Q: The target is holo-[acyl-carrier-protein] synthase from Desulfomonile tiedjei.

Target sequence: MILGIGVDLVPVARMKRVLRSRWADRFVSRVFLPEEIVHCKSAPDPAQSYAARFAAKEAMAKALGTGFTRGVGPGNILVAGSEASRPEIILTGRVSELAKDMQIRSIHVSLSHTQETAAAFVVVETV

Starting minibinder: QVYVPPTVLSVPGEAMIMIDDGEVGVLLDDSEDEDPDAELLSYEVTDDGVTITLEVDGETRTFYHAF

Predicted complex (target, then binder):
Amino acid sequence: MILGIGVDLVPVARMKRVLRSRWADRFVSRVFLPEEIVHCKSAPDPAQSYAARFAAKEAMAKALGTGFTRGVGPGNILVAGSEASRPEIILTGRVSELAKDMQIRSIHVSLSHTQETAAAFVVVETV
Amino acid sequence: QVYVPPTVLSVPGEAMIMIDDGEVGVLLDDSEDEDPDAELLSYEVTDDGVTITLEVDGETRTFYHAF
């Protein structure tokens, strides 16, 4: 049974602006886990890779109905894998506990992009 | 309800907003300024979203992030 659905679009140009701003280091460290950072830095277009993962985290937070509030933070939503493989969302910390309380069984994520926009779609299933 | 301040807010078509340790950063989609002066004026979380009001370069701006 579908419990929630989230979709999000992130402009690659906006991500590029964030990554060249004085906030870049704080944004990256607060939003992404180390393995995501390693992957994105090695990608052919790092900003696009960051934008895709940020979109996935936002889509997941929307599927939960919280956004990045009430203890749901992007640092607890890991987007594992690469653009060339089937990505997977892994929840940690407070978000993992919330998912257990909601009886979440399955999390599905799909990523897509153009040169200008990264998109993510998340479906959350229960029982 | 326990208040939890946001660390990152993406406002579609308008801005990226970051709040960290009481400091505010904003990038407006309609501006070339990559480091505008920003101050948090108000922040409200409801069941449906977040409303944030900033002073950006002396001008009051209100943003809404829907869940």

A: All structures and outcomes here come from prediction, with no affinity measured.

Q: What do M16F and V45E do? Binder Met16 rests against target Arg14, Val18 and Phe54, and binder Val45 against target Thr69.

A: The pair is predicted to be harmless, and the starting design remains the parent sequence. Phe16 adds target Phe27, while Glu45 still meets Thr69. Both sites seem tolerant.

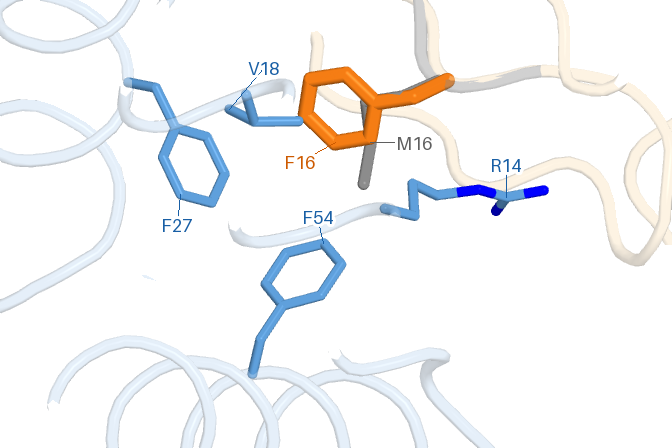
M16F beside target Arg14, Val18, Phe27 and Phe54, with the old side chain gray, the new one orange and target residues blue. Dashes in these pictures mark polar contacts in a single prediction; the text follows the consensus of the predictions, so the two can differ.

Q: What about V4M and D29P, both in loops? Binder Val4 has no lasting target contact; Asp29 forms a salt bridge with target Arg14.

A: This is a poorer predicted binder, so neither stays. Met4 finds no partner, and Pro29 gives up the bridge, only grazing target Arg17. Proline may also constrain the loop unfavorably.

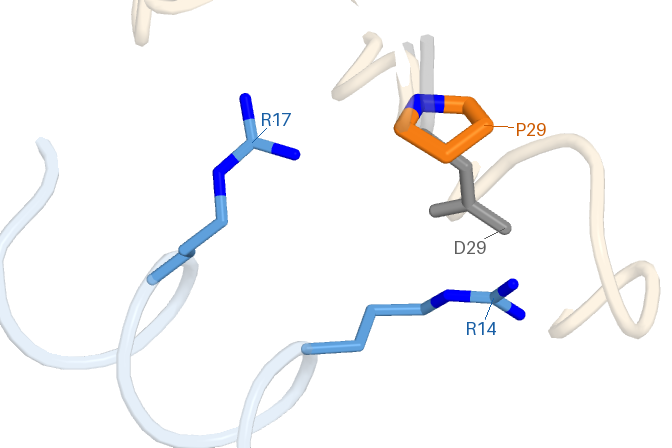
D29P with target Arg14 and Arg17.

Q: And P6N with G25F? Binder Pro6, in the first strand, has no stable contact; Gly25, in the third, just brushes target Trp23.

A: They are expected to enhance affinity, and both enter the parent sequence. Asn6 meets target Arg30, and Phe25 lies against Trp23. Binder Thr7 and Val8 also reach target Phe68. Covering tryptophan with a ring and freeing the strand from proline could each contribute.

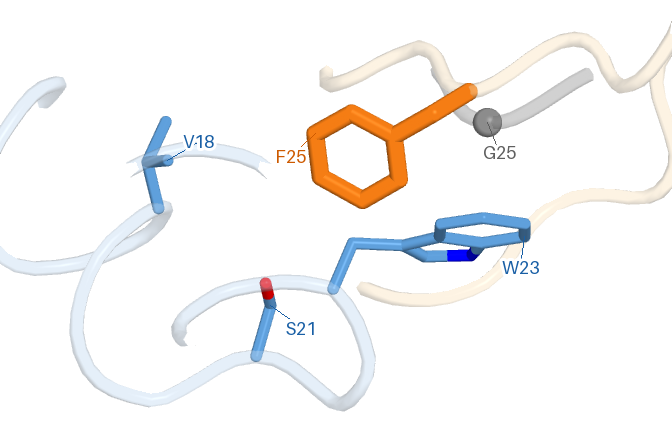
G25F near target Val18, Ser21 and Trp23.

Q: How do F25W and E34I fare? Binder Phe25 covers target Trp23, and loop residue Glu34 pairs with target Arg20.

A: The predicted effect is neutral, and the parent sequence stands. Trp25 keeps the ring contact, while Ile34 settles against target Arg17 and Ser21, perhaps offsetting the lost salt bridge.

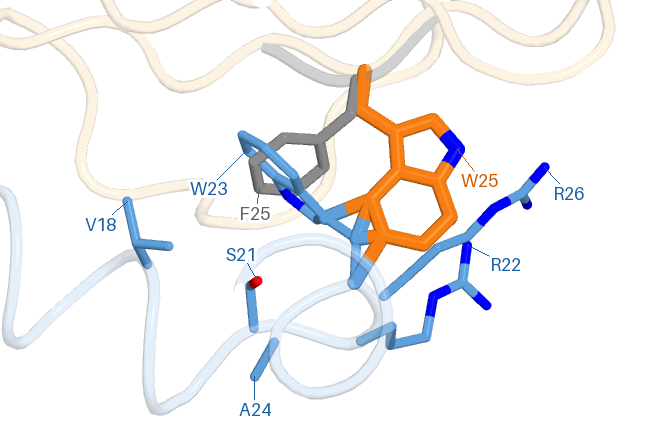
F25W near target Trp23 and Arg26.

Q: What of D20W and E23M? Binder Asp20 bridges to target Arg26 and Arg30, and Glu23 to Arg26.

A: They are predicted to be harmless but are not adopted. Trp20 leans on Arg30 and Met23 on Arg26. Arginine has a long, partly nonpolar side chain, so packing may substitute for charge pairing.

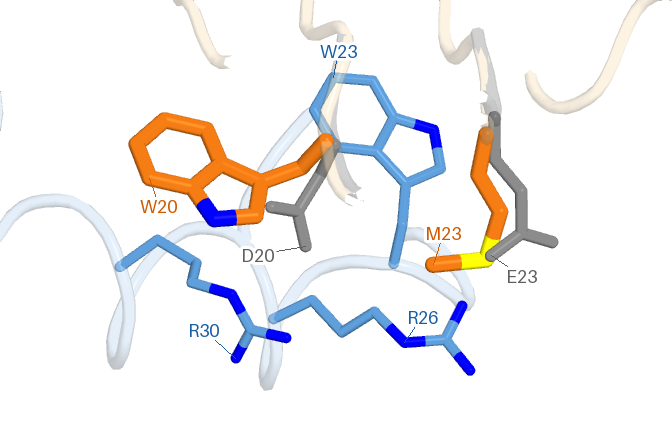
D20W and E23M with target Trp23, Arg26 and Arg30.

Q: Take N6D, A15Y and F25M. Binder Asn6 touches target Arg30, Ala15 makes a backbone hydrogen bond with target Arg14, and Phe25 contacts target Trp23.

A: The set is predicted to be harmful and is dropped. Asp6 gains a salt bridge to Arg30, and Tyr15 and Met25 keep the old contacts, but binder Val8 loses target Phe27, Phe68 and Pro74. Methionine may cover Trp23 less well than a ring, though no single change is isolated.

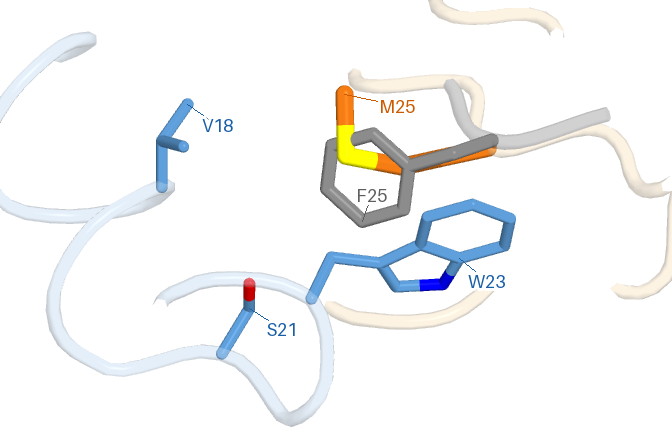
F25M near target Val18, Ser21 and Trp23.

Q: How about L27H, L28S and D35S? Binder Leu27 sits on target Arg17 and Val18, Leu28's backbone bonds to Arg17, and Asp35 pairs with target Arg22.

A: These are expected to reduce affinity, so the parent sequence stays. His27 adds a hydrogen bond to Arg17, Ser28 keeps the backbone bond, and Ser35 trades its salt bridge for a hydrogen bond. Replacing two strand leucines with polar residues may weaken nonpolar packing.

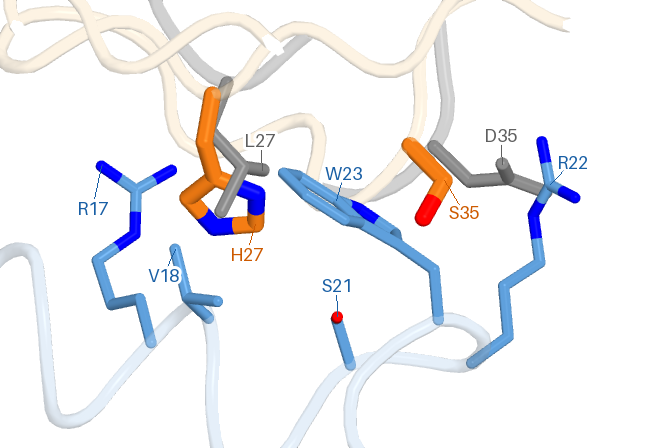
L27H and D35S with target Arg17, Val18 and Arg22.

Q: What comes of M18L and Y43F? Binder Met18, in the second strand, nestles among target Trp23, Arg26 and Phe27; Tyr43 skims target Phe68 and Thr69.

A: Predicted binding holds level, and neither is kept. Leu18 retains all three partners and adds target Arg30, so leucine seems an adequate substitute. Phe43 has no persistent contact.

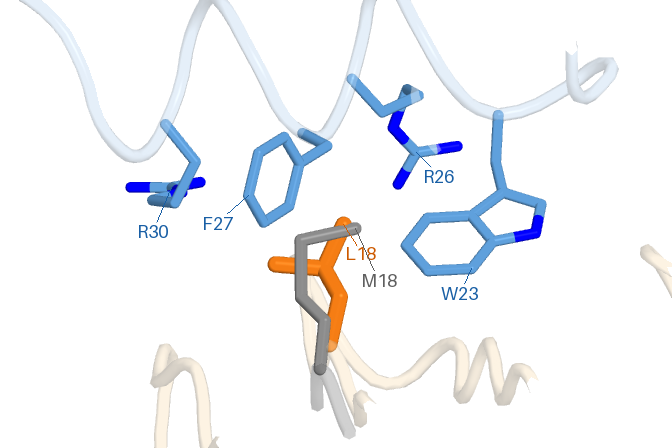
M18L among target Trp23, Arg26, Phe27 and Arg30.

Q: And L9F with D35N? Binder Leu9 grazes target Glu58, and Asp35 has its salt bridge to target Arg22.

A: The predicted effect is neutral, leaving the parent sequence as is. Phe9 remains marginal, and Asn35 hydrogen-bonds to the Arg22 backbone, suggesting that this charge is dispensable.

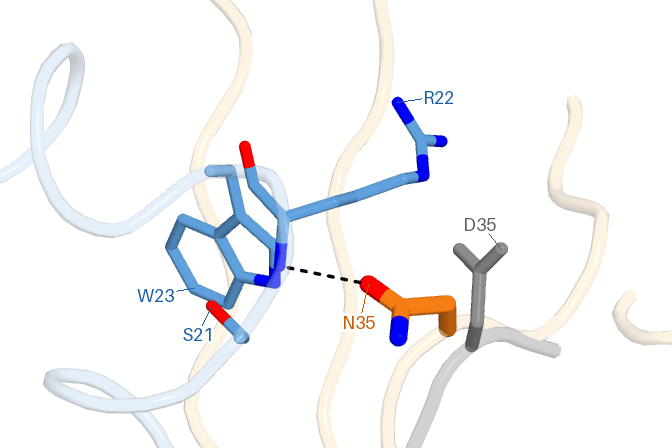
D35N near target Ser21, Arg22 and Trp23.

Q: What about P12A and V45A? Binder Pro12, in a loop, brushes target Arg14, and Val45, in the fourth strand, meets target Thr69.

A: They are predicted to be harmless and are left behind. Both alanines preserve those contacts. With valine, glutamate and alanine all accepted, position 45 appears undemanding.

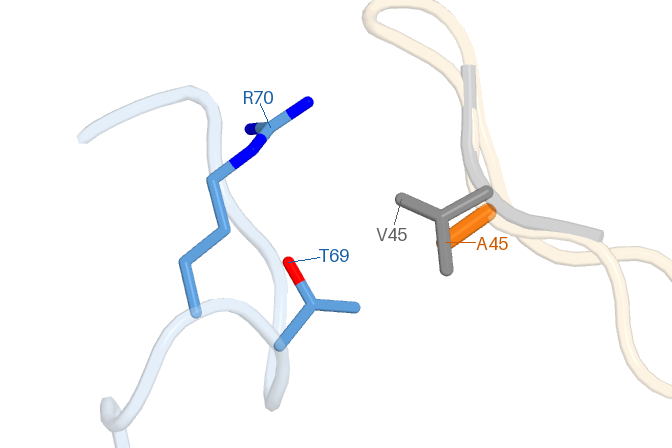
V45A beside target Thr69 and Arg70.

Q: How do V8F and D29G turn out? Binder Val8 contacts target Phe27, Phe54, Phe68 and Pro74; Asp29 pairs with target Arg14.

A: The variant is a poorer predicted binder and is set aside. Phe8 adds target Arg30 and Val31, but binder residues 7, 10 and 11 lose hydrogen bonds to the target, and Gly29 forms no bridge. The ring may displace the first strand, or glycine may loosen its loop.

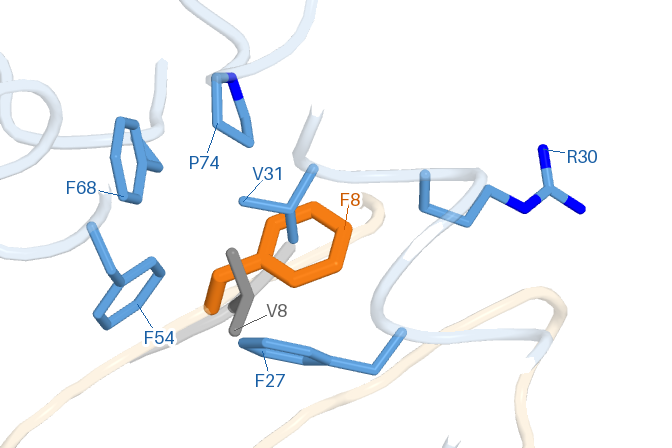
V8F among target Phe27, Arg30, Val31, Phe54, Phe68 and Pro74.

Q: Consider E23Q, Y43F and H65R. Binder Glu23 pairs with target Arg26, Tyr43 skims target Phe68 and Thr69, and His65, in the sixth strand, grazes target Glu58 and Lys62.

A: Expected affinity is about the same, so none is retained. Gln23 loses its bridge, and Phe43 makes no regular contact. Arg65 pairs with target Asp8 and Glu58 but approaches the positive Lys62, so gains and costs may cancel.

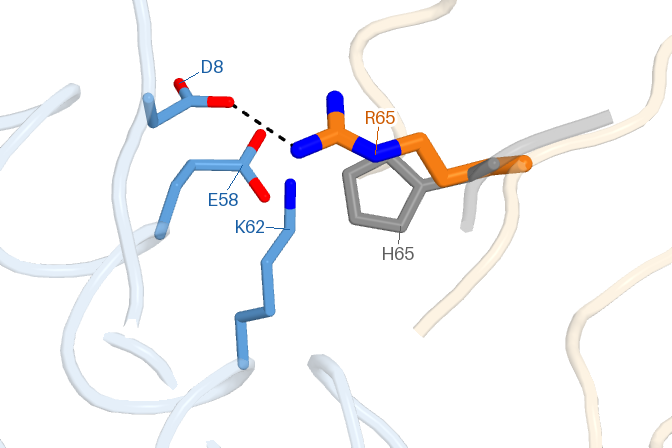
H65R with target Asp8, Glu58 and Lys62.

Q: What do M16L and H65K do? Binder Met16 lies against target Arg14, Val18 and Phe54, and His65 is at the edge of target Glu58 and Lys62.

A: They are predicted to be helpful, and both join the parent sequence. Leu16 contacts Val18 and Phe54 plus target Trp23 and Phe27, while Lys65 bridges to Glu58. Leucine may fit this aromatic patch well, and lysine complements the acid, but their shares cannot be separated.

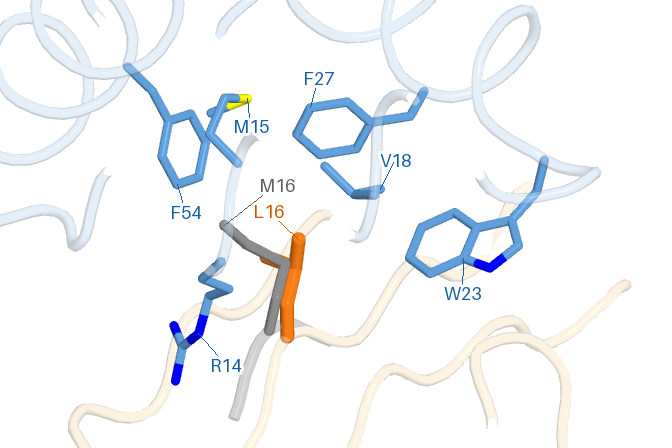
M16L among target Val18, Trp23, Phe27 and Phe54.

Q: And S10N with T60I? Binder Ser10 hydrogen-bonds to target Arg14 and touches target Phe54; Thr60 has no consistent contact.

A: The predicted effect is negative, and both are discarded. Asn10 keeps both partners and Ile60 finds none. Binder Lys65 comes close to the like-charged target Lys62, but the contacts offer no clear explanation.

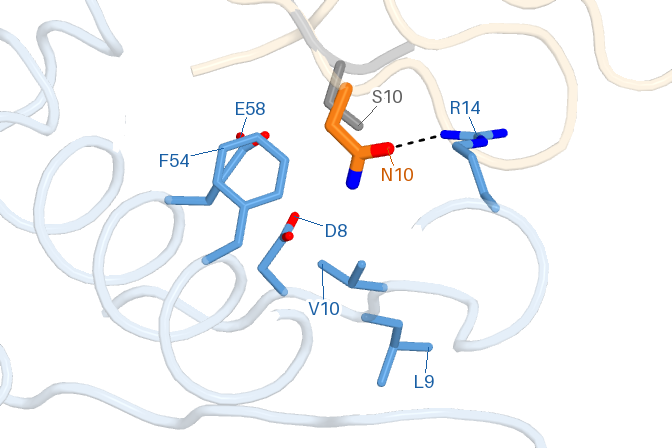
S10N near target Arg14, Phe54 and Glu58.

Q: What if S10N accompanies M18I? Binder Ser10 meets target Arg14 and Phe54, and Met18 now spans target Trp23, Arg26, Phe27 and Arg30.

A: This is a far poorer predicted binder, so the parent sequence holds. Asn10 again keeps its contacts, but Ile18 loses both arginines, and binder Leu16 and Glu34 lose Trp23. Isoleucine branches next to the backbone and may lack the reach of methionine or leucine, though Asn10 could share the cost.

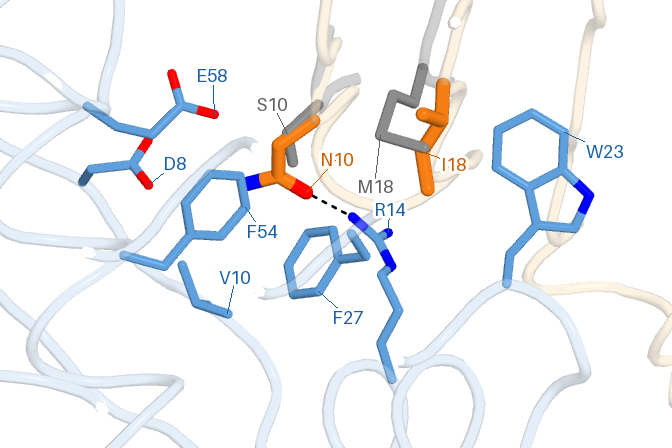
S10N and M18I with target Arg14, Trp23, Phe27 and Phe54.

Q: How about N6F, D29L and F67M? Binder Asn6 touches target Arg30, Asp29 pairs with target Arg14, and the terminal Phe67 lies along target Gly65, Thr66, Gly67 and Thr69.

A: The trio is expected to enhance affinity and passes into the parent sequence. Phe6 contacts Arg30 and target Pro74, Leu29 only brushes target Arg17, and Met67 keeps Gly65 and Thr66. Binder Glu34 gains a bridge to Arg17. The added ring is one plausible contributor, and Asp29's bridge appears expendable.

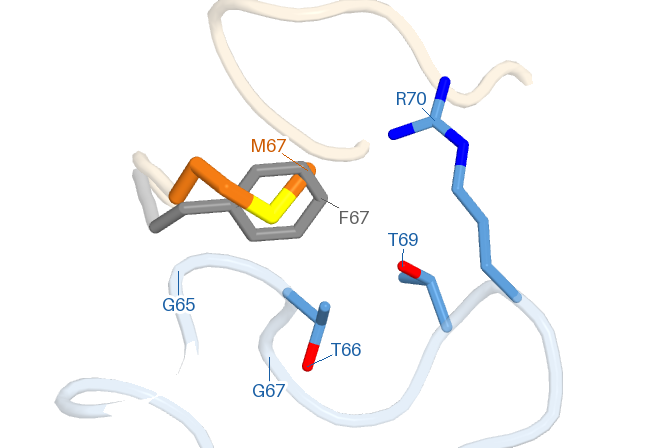
F67M along target Gly65, Thr66, Gly67 and Thr69.

Q: What happens with F6L, D20E and E23Q? Binder Phe6 rests on target Arg30 and Pro74, Asp20 bridges to target Arg26 and Arg30, and Glu23 to Arg26.

A: They are predicted to be very harmful, and none stays. Leu6 loses Pro74. Glu20 keeps both bridges but loses the backbone hydrogen bond to Arg26, and Gln23 retains only a hydrogen bond. Since other changes at 20, and E23Q itself, are tolerated in earlier variants, the missing ring is a suspect, though unproven.

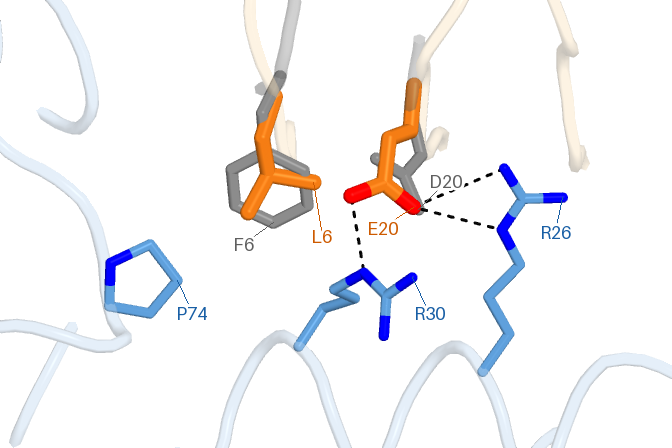
D20E and F6L with target Arg26, Arg30 and Pro74.

Q: And V11E with E34D? Binder Val11 grazes target Arg14; Glu34 bridges to target Arg17 and Arg20 and makes a backbone hydrogen bond with target Trp23.

A: The predicted effect is strongly negative, and both are dropped. Glu11 gains no bridge. Asp34 keeps both bridges but loses the Trp23 bond and its packing against Arg17, while binder Leu16 loses target Phe54. The shorter acid may shift the loop, or glutamate may suit the first strand less than valine.

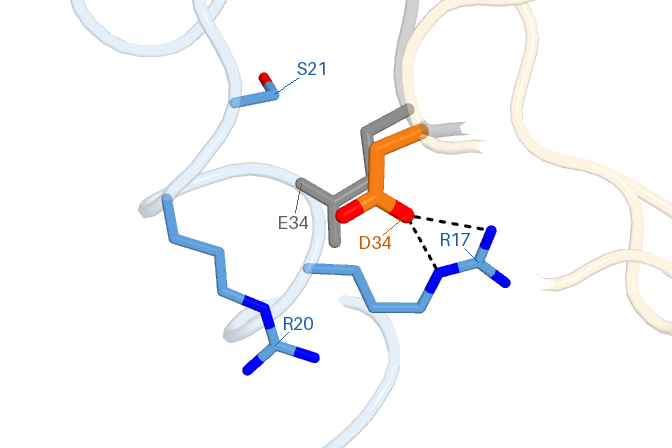
E34D near target Arg17, Arg20 and Ser21.

Q: Which design comes out best overall?

A: The one carrying P6F (by way of asparagine), M16L, G25F, D29L, H65K and F67M. It is a far better predicted binder than the start, with a confidently modelled interface.

Final sequence: QVYVPFTVLSVPGEALIMIDDGEVFVLLLDSEDEDPDAELLSYEVTDDGVTITLEVDGETRTFYKAM

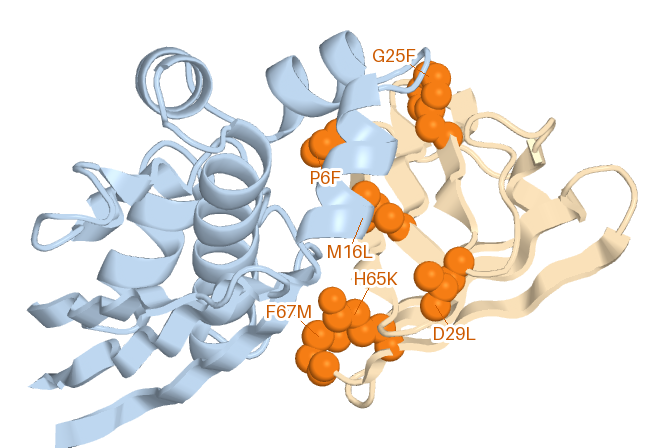
The final complex, with the target pale blue, the binder pale orange and side chains differing from the start as orange spheres.

Q: What does this target want from a binder?

A: The predictions favor nonpolar side chains over the target's helical patch of Trp23, Phe27 and Phe54: on the binder, valine at 8, leucine at 16, methionine or leucine at 18 and an aromatic ring at 25. They also favor binder Phe6 against target Arg30 and Pro74, Leu27 against target Val18, and a small Ser10 bonding to target Arg14.

Around that core, binder acids at 20, 23, 34 and 35 meet the target's arginines, and binder Lys65 meets target Glu58. Several of these charges are replaceable, and extra salt bridges do not guarantee better predicted binding.

Variants with Phe8, Asn10, Ile18, polar residues at 27 and 28, or proline or glycine at 29 are disfavored, as are Leu6 with Glu20 and Gln23, and Glu11 with Asp34. Every variant combines changes, so these preferences remain inferences.